# Mutating a minibinder against a Flavobacteriia CBS domain protein

The surface covered by this 90-residue minibinder was a patch of loops and helical segments, where exposed proline and leucine side chains lay among aspartates and accessible backbone groups. It belonged to a putative inosine monophosphate dehydrogenase-related protein of the CBS domain family, from Flavobacteriia. The binder met it with several strands and nearby loops.

Target sequence: MGIKNFMGKRETAANVPQKFQVKDFMTRKLITFSPDQGITEVMDILLKQRITGGPVVDANNQLVGIISDTDLMHVIGESRYHNMPVGNRLVSDYMSLQPATIDEEADIFDAAARFLKTGHRRFPVTSEGKLIGQISRMDVIIAATKLKGDQWR

Starting binder sequence: MKIKLEQGKLRVLQSKNGKFVVFIRKEEGGKLRISVIWQEKLTKLQKELIKFLEKEAKEGKILMKRPDRIVFIVKDTPEVKKRIEEVIEE

Backbone model:
């Protein structure tokens, strides 16, 4: 029987550290939008699905942007100054380009650091430009509840 | 690269870094709806494309103009498509 050495306990070789990767915890079932989608349809979807936005993908599922309730404030706030009826306004007209993404092989600690630095609530996850999922702060918290005590080091 | 357009479908063309994007759709009457969006300072070629498209659209054919994007209606010509291809392929 030994006294625990506070400085020295590490995982044994028989307990090889498990990578807690974004791809293992991300949400795969996503509501997505297309660049040619009408903006009023997006409004309806956000309301019905109780979401604040989502990724925009092209016909090849390549991530091209993100559309959010913040972007929709431009539709509402600028409606009196456009020469374009609301029915002709497209997602591509209002979306943000180059949403910040996270790599599927990043670990959850990298994801947490990204959330802290950026203030974002979620990141699209891509593989070679294709959208494969989305990671949220809650997904990271869920992953963290599955860590064993020595993995917190 | 050669731009191929189908009625009602939006074609997406991105620069290498994805920070300059062109959306093109065929419209009625032999026209193109062209949306140009950028996220960083424009290159010389990108600025020249935008100036060219502004000339092609003339008054009343710019549907939206914001500091980071413009939506044009222009005539569907080989020159318009060629100019876009050249900038995207840069």
């Amino acid at each position: 029987m030994g006294i625990k050495n506070f400085m020295g306990k590490r995982e044994t070789a028989a307990n090889v550290p498990q990578k807690f990767q974004v791809k293992d915890f991300m949400t795969r079932k996503l509501i997505t939008f297309s660049p040619d989608q009408g903006i009023t349809e997006v409004m309806d979807i956000l309301l019905k699905q109780r979401i604040t936005g989502g990724p925009v993908v092209d016909a090849n599922n390549q991530l091209v942007g993100i559309i959010s309730d913040t972007d929709l404030m431009h539709v509402i706030g600028e409606s009196r100054y456009h020469n374009m009826p609301v029915g002709n306004r497209l997602v591509s007209d209002y979306m943000s380009l180059q949403p910040a993404t996270i790599d599927e092989e990043a670990d959850i600690f990298d994801a947490a650091a990204r959330f802290l630095k950026t203030g974002h609530r979620r990141f699209p996850v891509t593989s070679e430009g294709k959208l494969i999922g989305q990671i949220s702060r809650m997904d990271v918290i869920i992953a963290a509840t599955k860590l064993k005590g020595d993995q917190w080091r | 690269m050669k731009i191929k357009l189908e009625q009602g479908k939006l074609r997406v063309l991105q620069s290498k870094n994805g920070k300059f994007v062109v959306f093109i759709r065929k419209e009625e009457g032999g026209k193109l709806r062209i949306s140009v969006i950028w996220q960083e300072k424009l290159t010389k070629l990108q600025k020249e494309l935008i100036k060219f498209l502004e000339k092609e659209a003339k008054e009343g054919k710019i549907l939206m103009k914001r500091p980071d994007r413009i939506v044009f209606i222009v005539k569907d010509t080989p020159e318009v498509k060629k100019r876009i291809e050249e900038v995207i392929e840069e």

All structures and binding effects described here were inferred by computation, not measured. A script chose the mutations, and each mutant was built on the running best and compared with it. Residues belong to the binder unless marked as the target's.

## Arg66Ser

Arg66, on the fourth strand, lay against target His74 and hydrogen-bonded to it. The serine mutant scored far below the starting design and was dropped. It could not be placed reliably on the target, plausibly because serine is too short to replace arginine's contacts.

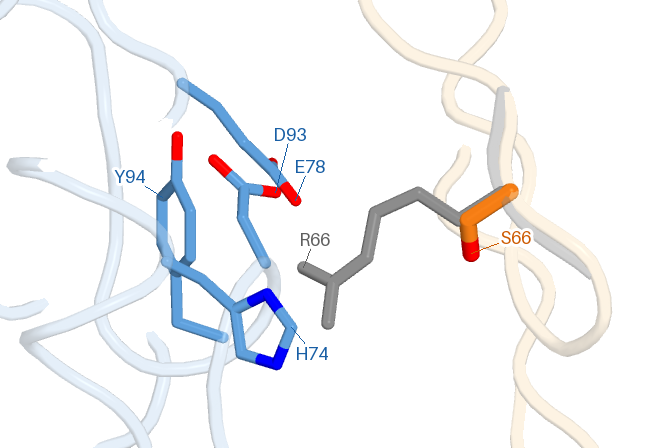
Arg66Ser, overlaid on the earlier pose near target His74 and Glu78, with the old side chain gray, the new one orange and target residues blue. The close-ups each come from a single predicted structure, whose polar contacts are dashed; the discussion ignores those that don't recur across predictions.

## Leu10Asn + Arg25Ile + Val71Tyr

The loop residue Leu10 rested on target Pro35 and Asp36, while the strand residues Arg25 and Val71 grazed target Leu90 and Asp93, respectively. This mutant was a far poorer predicted binder, with no dependable complex. Polar asparagine may suit the proline ring badly, although the three effects could not be separated.

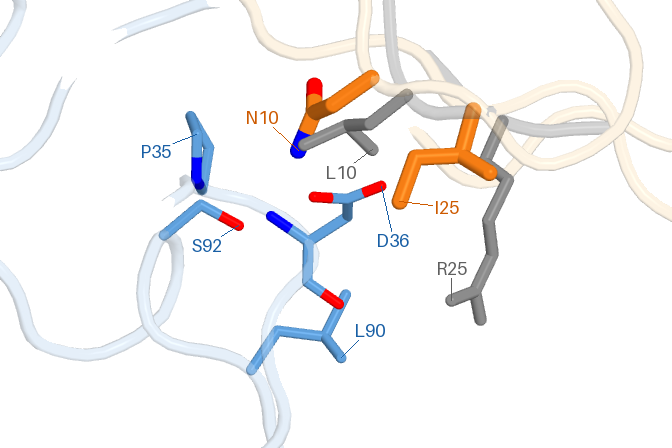
Leu10Asn + Arg25Ile beside target Pro35, Asp36 and Leu90.

## Phe23Met + Trp38Leu + Leu63Gly

Phe23, on the second strand, sat against target Pro35, Ser92 and Met95. On other strands, Trp38 brushed target Leu97 and Leu63 brushed target Met84. The mutant scored below the running best, and its placement was uncertain. Losing the flat phenyl ring may have loosened the packing, or glycine may have destabilized its strand.

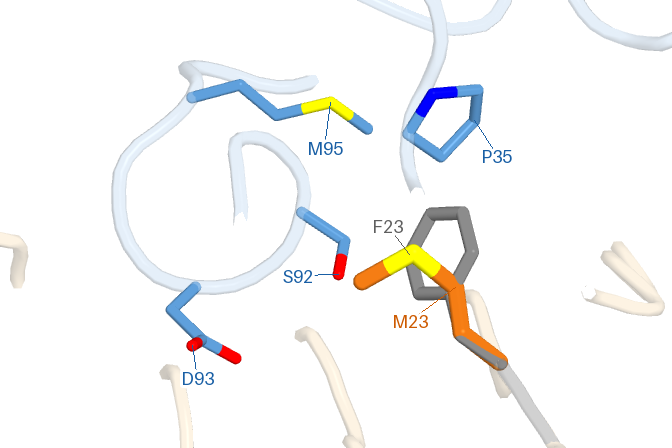
Phe23Met, overlaid on the earlier pose near target Pro35, Ser92 and Met95.

## Leu63Phe + Arg66Glu

Both positions lay on the fourth strand, where Leu63 skimmed target Met84 and Arg66 bonded to target His74. The pair was predicted to bind much more weakly, and no clear binding mode emerged. Glutamate would bring negative charge near target Glu78 and Asp93, a likely penalty whatever the phenylalanine did.

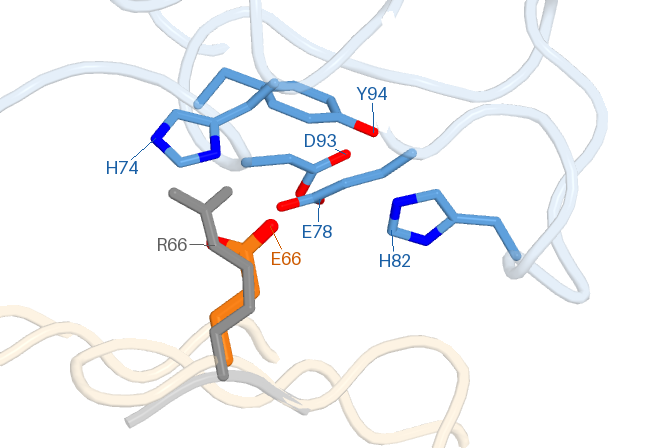
Arg66Glu, overlaid on the earlier pose near target His74, Glu78 and Asp93.

## Ile37Val

Ile37, on the third strand, leaned on target Leu97. The mutant scored above the starting design and became the running best. Valine kept that contact, and Val12 gained one with target Asp58. Removing one carbon while keeping a branched, strand-favoring side chain may have let the sheet settle closer.

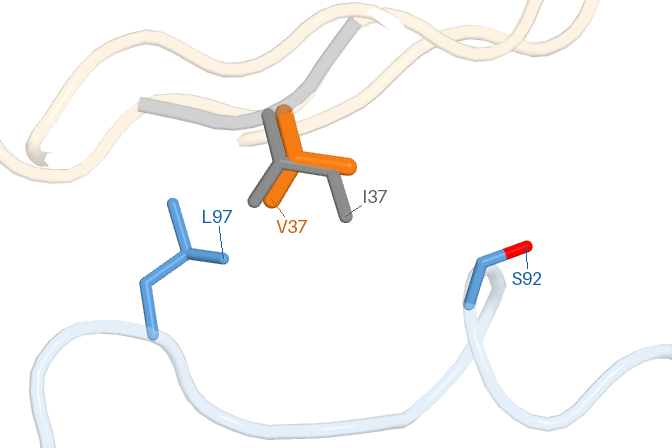
Ile37Val beside target Ser92 and Leu97.

## Lys19Glu + Arg66Gln

Lys19 made glancing contact from a loop with target Leu97 and Gln98, and Arg66 engaged target His74. The result was a much poorer predicted binder. Glu19 stayed peripheral, Gln66 exchanged the histidine contacts for a hydrogen bond to target Glu78, and Arg69 gained one to the backbone of target Tyr94. These bonds perhaps could not make up for arginine's reach and charge, though the charge reversal at 19 may also have mattered.

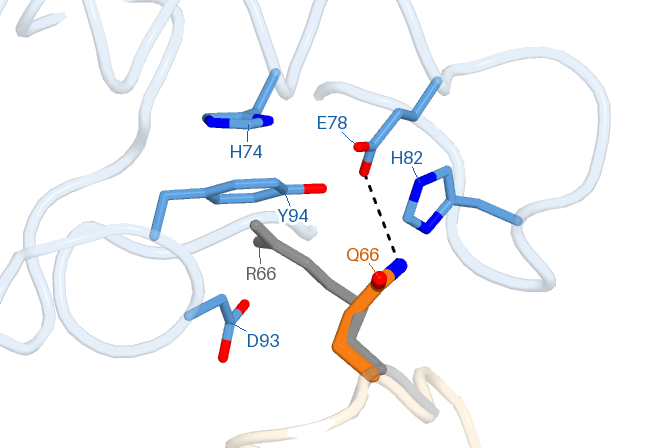
Arg66Gln among target His74, Glu78 and Tyr94.

## Gly8Pro + Val37Ala + Leu63Met

Gly8, in a loop, lightly touched target Asp36, while Val37 and Leu63 lay against target Leu97 and Met84, respectively. This combination scored far below the running best. No trustworthy complex was obtained. Alanine may have been too small to cover the target leucine, or proline may have strained the loop.

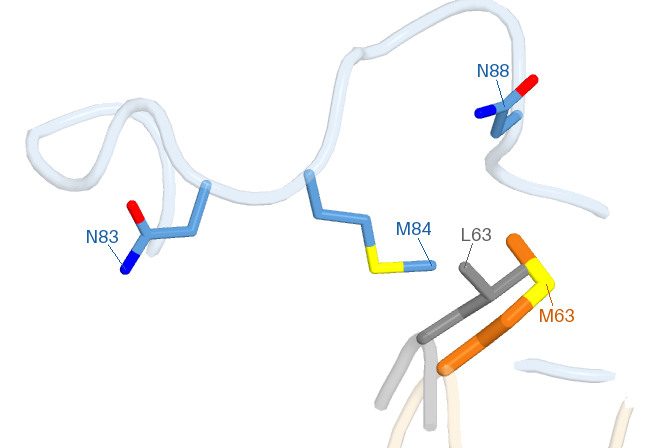
Leu63Met near target Asn83, Met84 and Asn88.

## Leu10Ile + Arg25Glu + Gln39Glu

Leu10 covered target Pro35 and Asp36, and Arg25 grazed target Leu90. The loop residue Gln39 lay on target Leu97 and hydrogen-bonded to its backbone. The mutant was predicted to bind far more weakly and had no settled position. Among several possible causes, glutamate lacks the amide that lets glutamine donate a hydrogen bond.

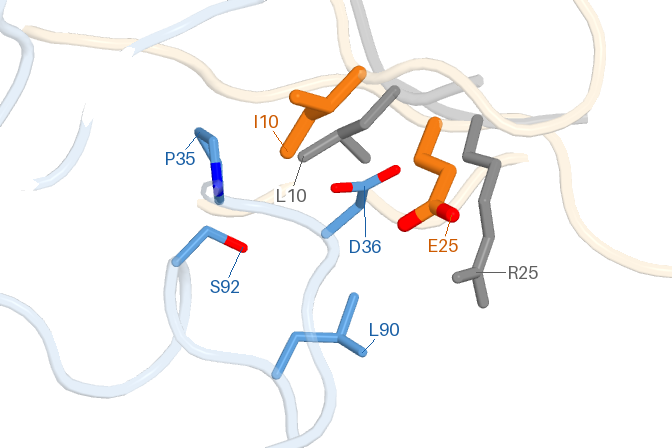
Leu10Ile + Arg25Glu near target Pro35, Asp36 and Leu90.

## Ile62Val

Ile62 occupied a loop without lasting target contact. The mutant scored about level with the running best and was not kept. Valine only brushed target Asn83, consistent with a conservative change at the rim of the interface.

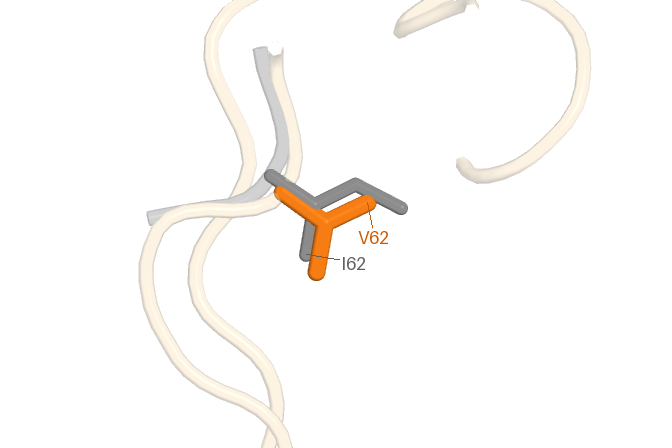
Ile62Val, with no target residue close enough to be drawn.

## Leu10Arg + Gly18Pro + Arg69Lys

Leu10 rested on target Pro35 and Asp36, and the loop residue Gly18 skimmed target Leu97 and Gln98. From the fifth strand, Arg69 hydrogen-bonded to the backbone of target Asp93 and Met95 and lay along target Asp93 and Tyr94. A far poorer predicted binder resulted, with its placement unresolved. Lysine retains the charge but lacks arginine's broad array of hydrogen-bond donors, which may have mattered alongside the two loop mutations.

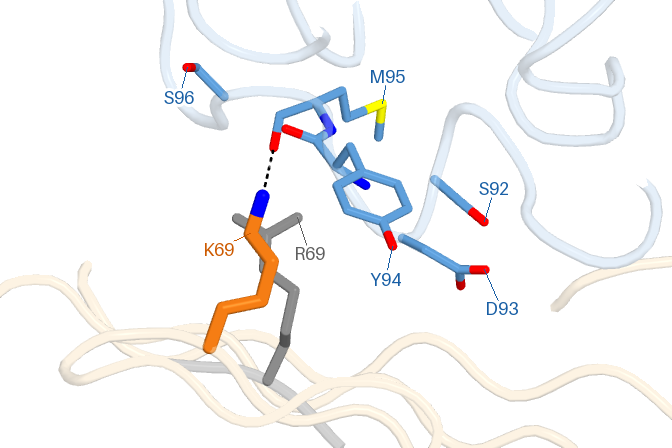
Arg69Lys beside target Asp93, Tyr94 and Met95.

## Arg25Leu

Arg25, on the second strand, had only marginal contact with target Leu90. With leucine there, the design scored below the running best. Leu25 made no persistent contact, yet Gln39 gained packing with target Gln98, Arg66 with target His82, and Leu63 formed a backbone-to-backbone hydrogen bond with target Asn83. These contacts did not explain the decline.

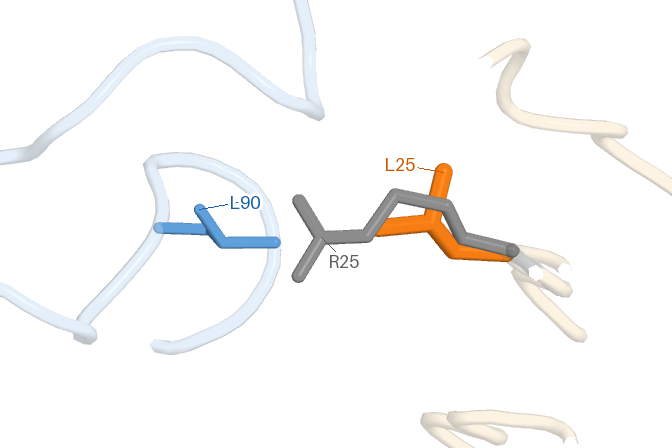
Arg25Leu near target Leu90.

## Gln14Glu + Ile62Ser + Arg69Glu

Gln14, on the first strand, grazed target Leu63 and Val64. Ile62 had no steady partner, and Arg69 bonded to the backbone of target Asp93 and Met95. The mutant was predicted to bind much more weakly and gave no reliable interface. Glutamate at 69 could not donate those bonds and would probably repel target Asp93, though it was not tested alone.

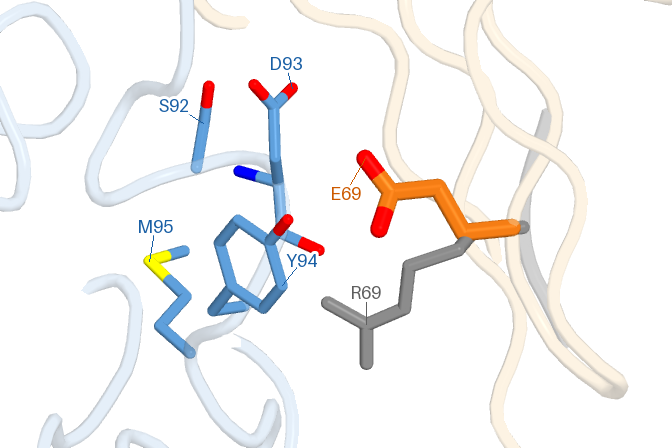
Arg69Glu, overlaid on the earlier pose near target Asp93, Tyr94 and Met95.

## Leu10Arg + Trp38Glu + Met64Asn

Leu10 contacted target Pro35 and Asp36, Trp38 brushed target Leu97, and Met64 reached from the fourth strand to target Met84, Asp93 and Tyr94. Together the mutations scored far below the running best, leaving the binding mode uncertain. Making three hydrophobic residues polar or charged likely removed useful packing and may have disturbed the fold.

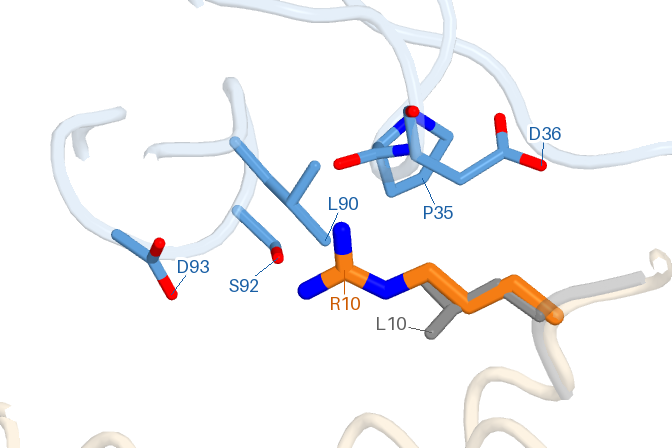
Leu10Arg, overlaid on the earlier pose near target Pro35 and Asp36.

## Gln14Arg + Gly18Lys + Ser35Ala

All three original residues made only light contact: Gln14 with target Leu63 and Val64, Gly18 with target Leu97 and Gln98, and third-strand Ser35 with target Ser92 and Asp93. This mutant was a better predicted binder and became the running best. Arg14 hydrogen-bonded to the backbone of target Leu63. Lys18 lay against target Gln98 and bonded to it through its own backbone, while Ala35 still grazed target Asp93. Longer side chains may have extended the interface, but no single mutation could be credited.

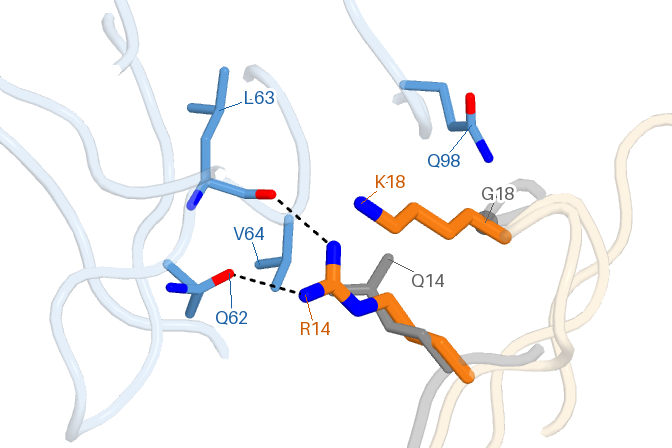
Gln14Arg + Gly18Lys near target Gln62, Leu63, Val64 and Gln98.

## Phe23Ile + Ala35Arg + Leu63Phe

Phe23 nestled against target Pro35, Ser92 and Met95, Ala35 skimmed target Asp93, and Leu63 now lacked a steady partner. The mutant scored far below the running best and could not be positioned with confidence. As with methionine earlier, isoleucine may have been a poor substitute for the ring at 23, and arginine at 35 may have crowded the interface.

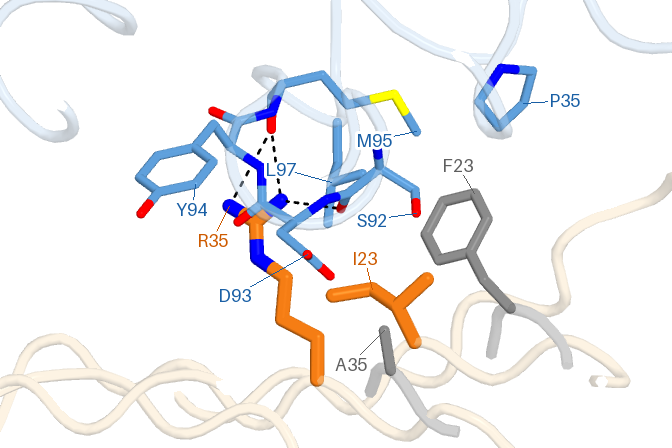
Phe23Ile + Ala35Arg near target Pro35, Ser92, Asp93 and Met95.

## Lys18His + Arg33Ser + Arg66Ala

Lys18 engaged target Gln98. Arg33, on the third strand, formed a salt bridge with target Asp93, lay across target Leu90 and bonded to the backbone of target Asn88. Arg66 bonded to target His74 and the backbone of target Asp93. This was a far poorer predicted binder, without a credible complex. Shortening two arginines probably dismantled much of the polar network around that aspartate.

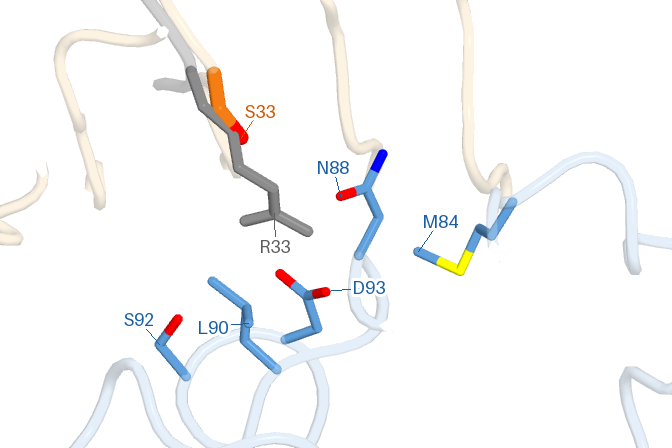
Arg33Ser near target Asn88, Leu90 and Asp93.

## Leu10Met + Arg83Phe

Leu10 sat on target Pro35 and Asp36, whereas Arg83, in the second helix, had no lasting target contact. The mutant was predicted to bind more tightly, and both mutations were carried forward. Met10 kept the same partners and Phe83 stayed out of the interface, so the contacts offered no clear explanation. Flexible methionine may have fitted better, or phenylalanine may have acted through the binder's fold.

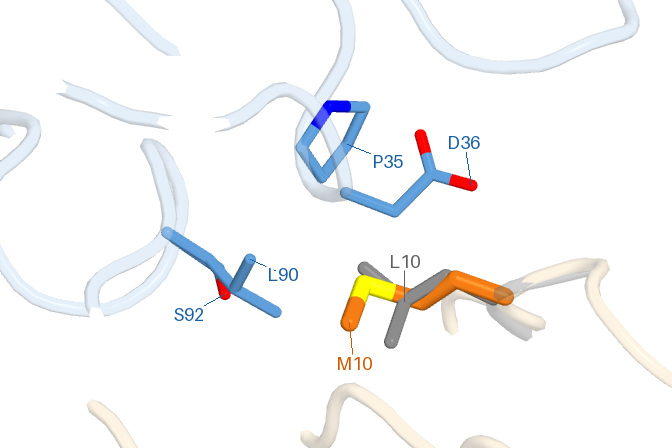
Leu10Met beside target Pro35 and Asp36.

## Arg14Gln + Arg25Ile + Pro78Glu

Arg14 hydrogen-bonded to target Gln62 and the backbone of target Leu63, and rested on target Val64. Arg25 brushed target Asp36 and Leu90, while Pro78, in the second helix, had no steady partner. The mutant scored about the same as the running best, which was retained. Gln14 and Ile25 made only faint contacts, and Met64 gained packing with target His82. The bonds from Arg14 thus seemed dispensable, unless the other changes offset their loss.

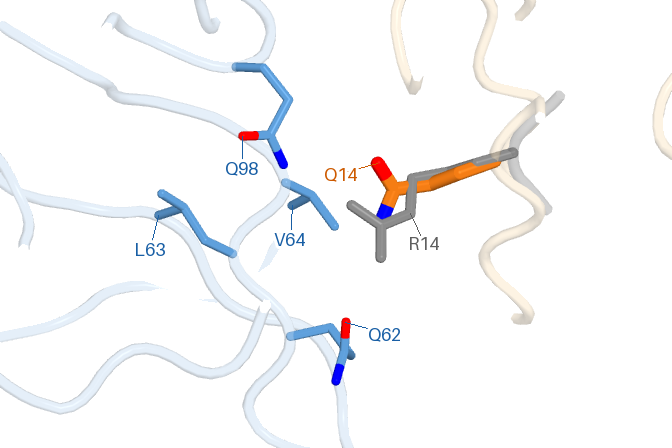
Arg14Gln near target Gln62, Leu63 and Val64.

## Leu10Met + Gln14Arg + Gly18Lys + Ser35Ala + Ile37Val + Arg83Phe

The overall best design carried these six mutations. It scored far above the starting design, and its interface was predicted with confidence.

Final binder sequence: MKIKLEQGKMRVLRSKNKKFVVFIRKEEGGKLRIAVVWQEKLTKLQKELIKFLEKEAKEGKILMKRPDRIVFIVKDTPEVKKFIEEVIEE

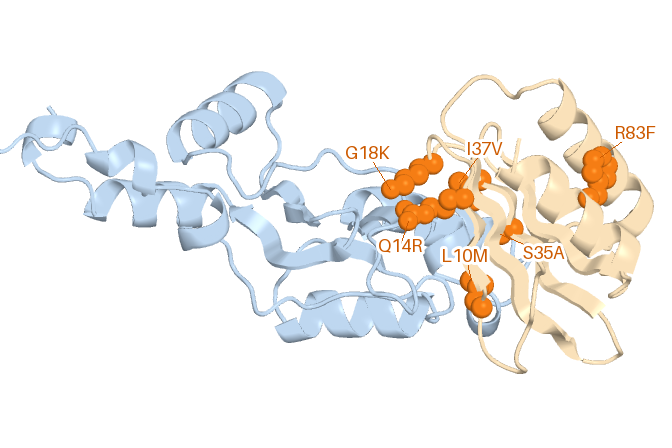
The whole final complex, with the target pale blue, the binder pale orange and side chains that differ from the start as orange spheres.

## What the predictions favored

The predictions favored arginines at binder positions 33, 66 and 69, surrounding target Asp93 and bonding to exposed target backbone. In the final design Arg66 also contacted target His74 and formed a salt bridge with target Glu78. Every mutant replacing one of these arginines scored far below the running best, although only Arg66 was mutated alone.

Hydrophobic packing flanked this network. The preferred side chains were methionine or leucine at 10 and phenylalanine at 23 against target Pro35, valines at 21 and 37 against target Leu97, and methionine at 64 against target Tyr94. Gln39 supplied a hydrogen bond to the target backbone. Arg14 and Lys18 added contacts at the edges, but their individual value remained unproven.

The choices to avoid, judged mostly from combined mutations, were shorter or acidic replacements for the three arginines, polar residues at 10 or 64, loss of the ring at 23 and a bulky residue at 35. Leucine at 25 was also disfavored, even though that mutant gained contacts elsewhere.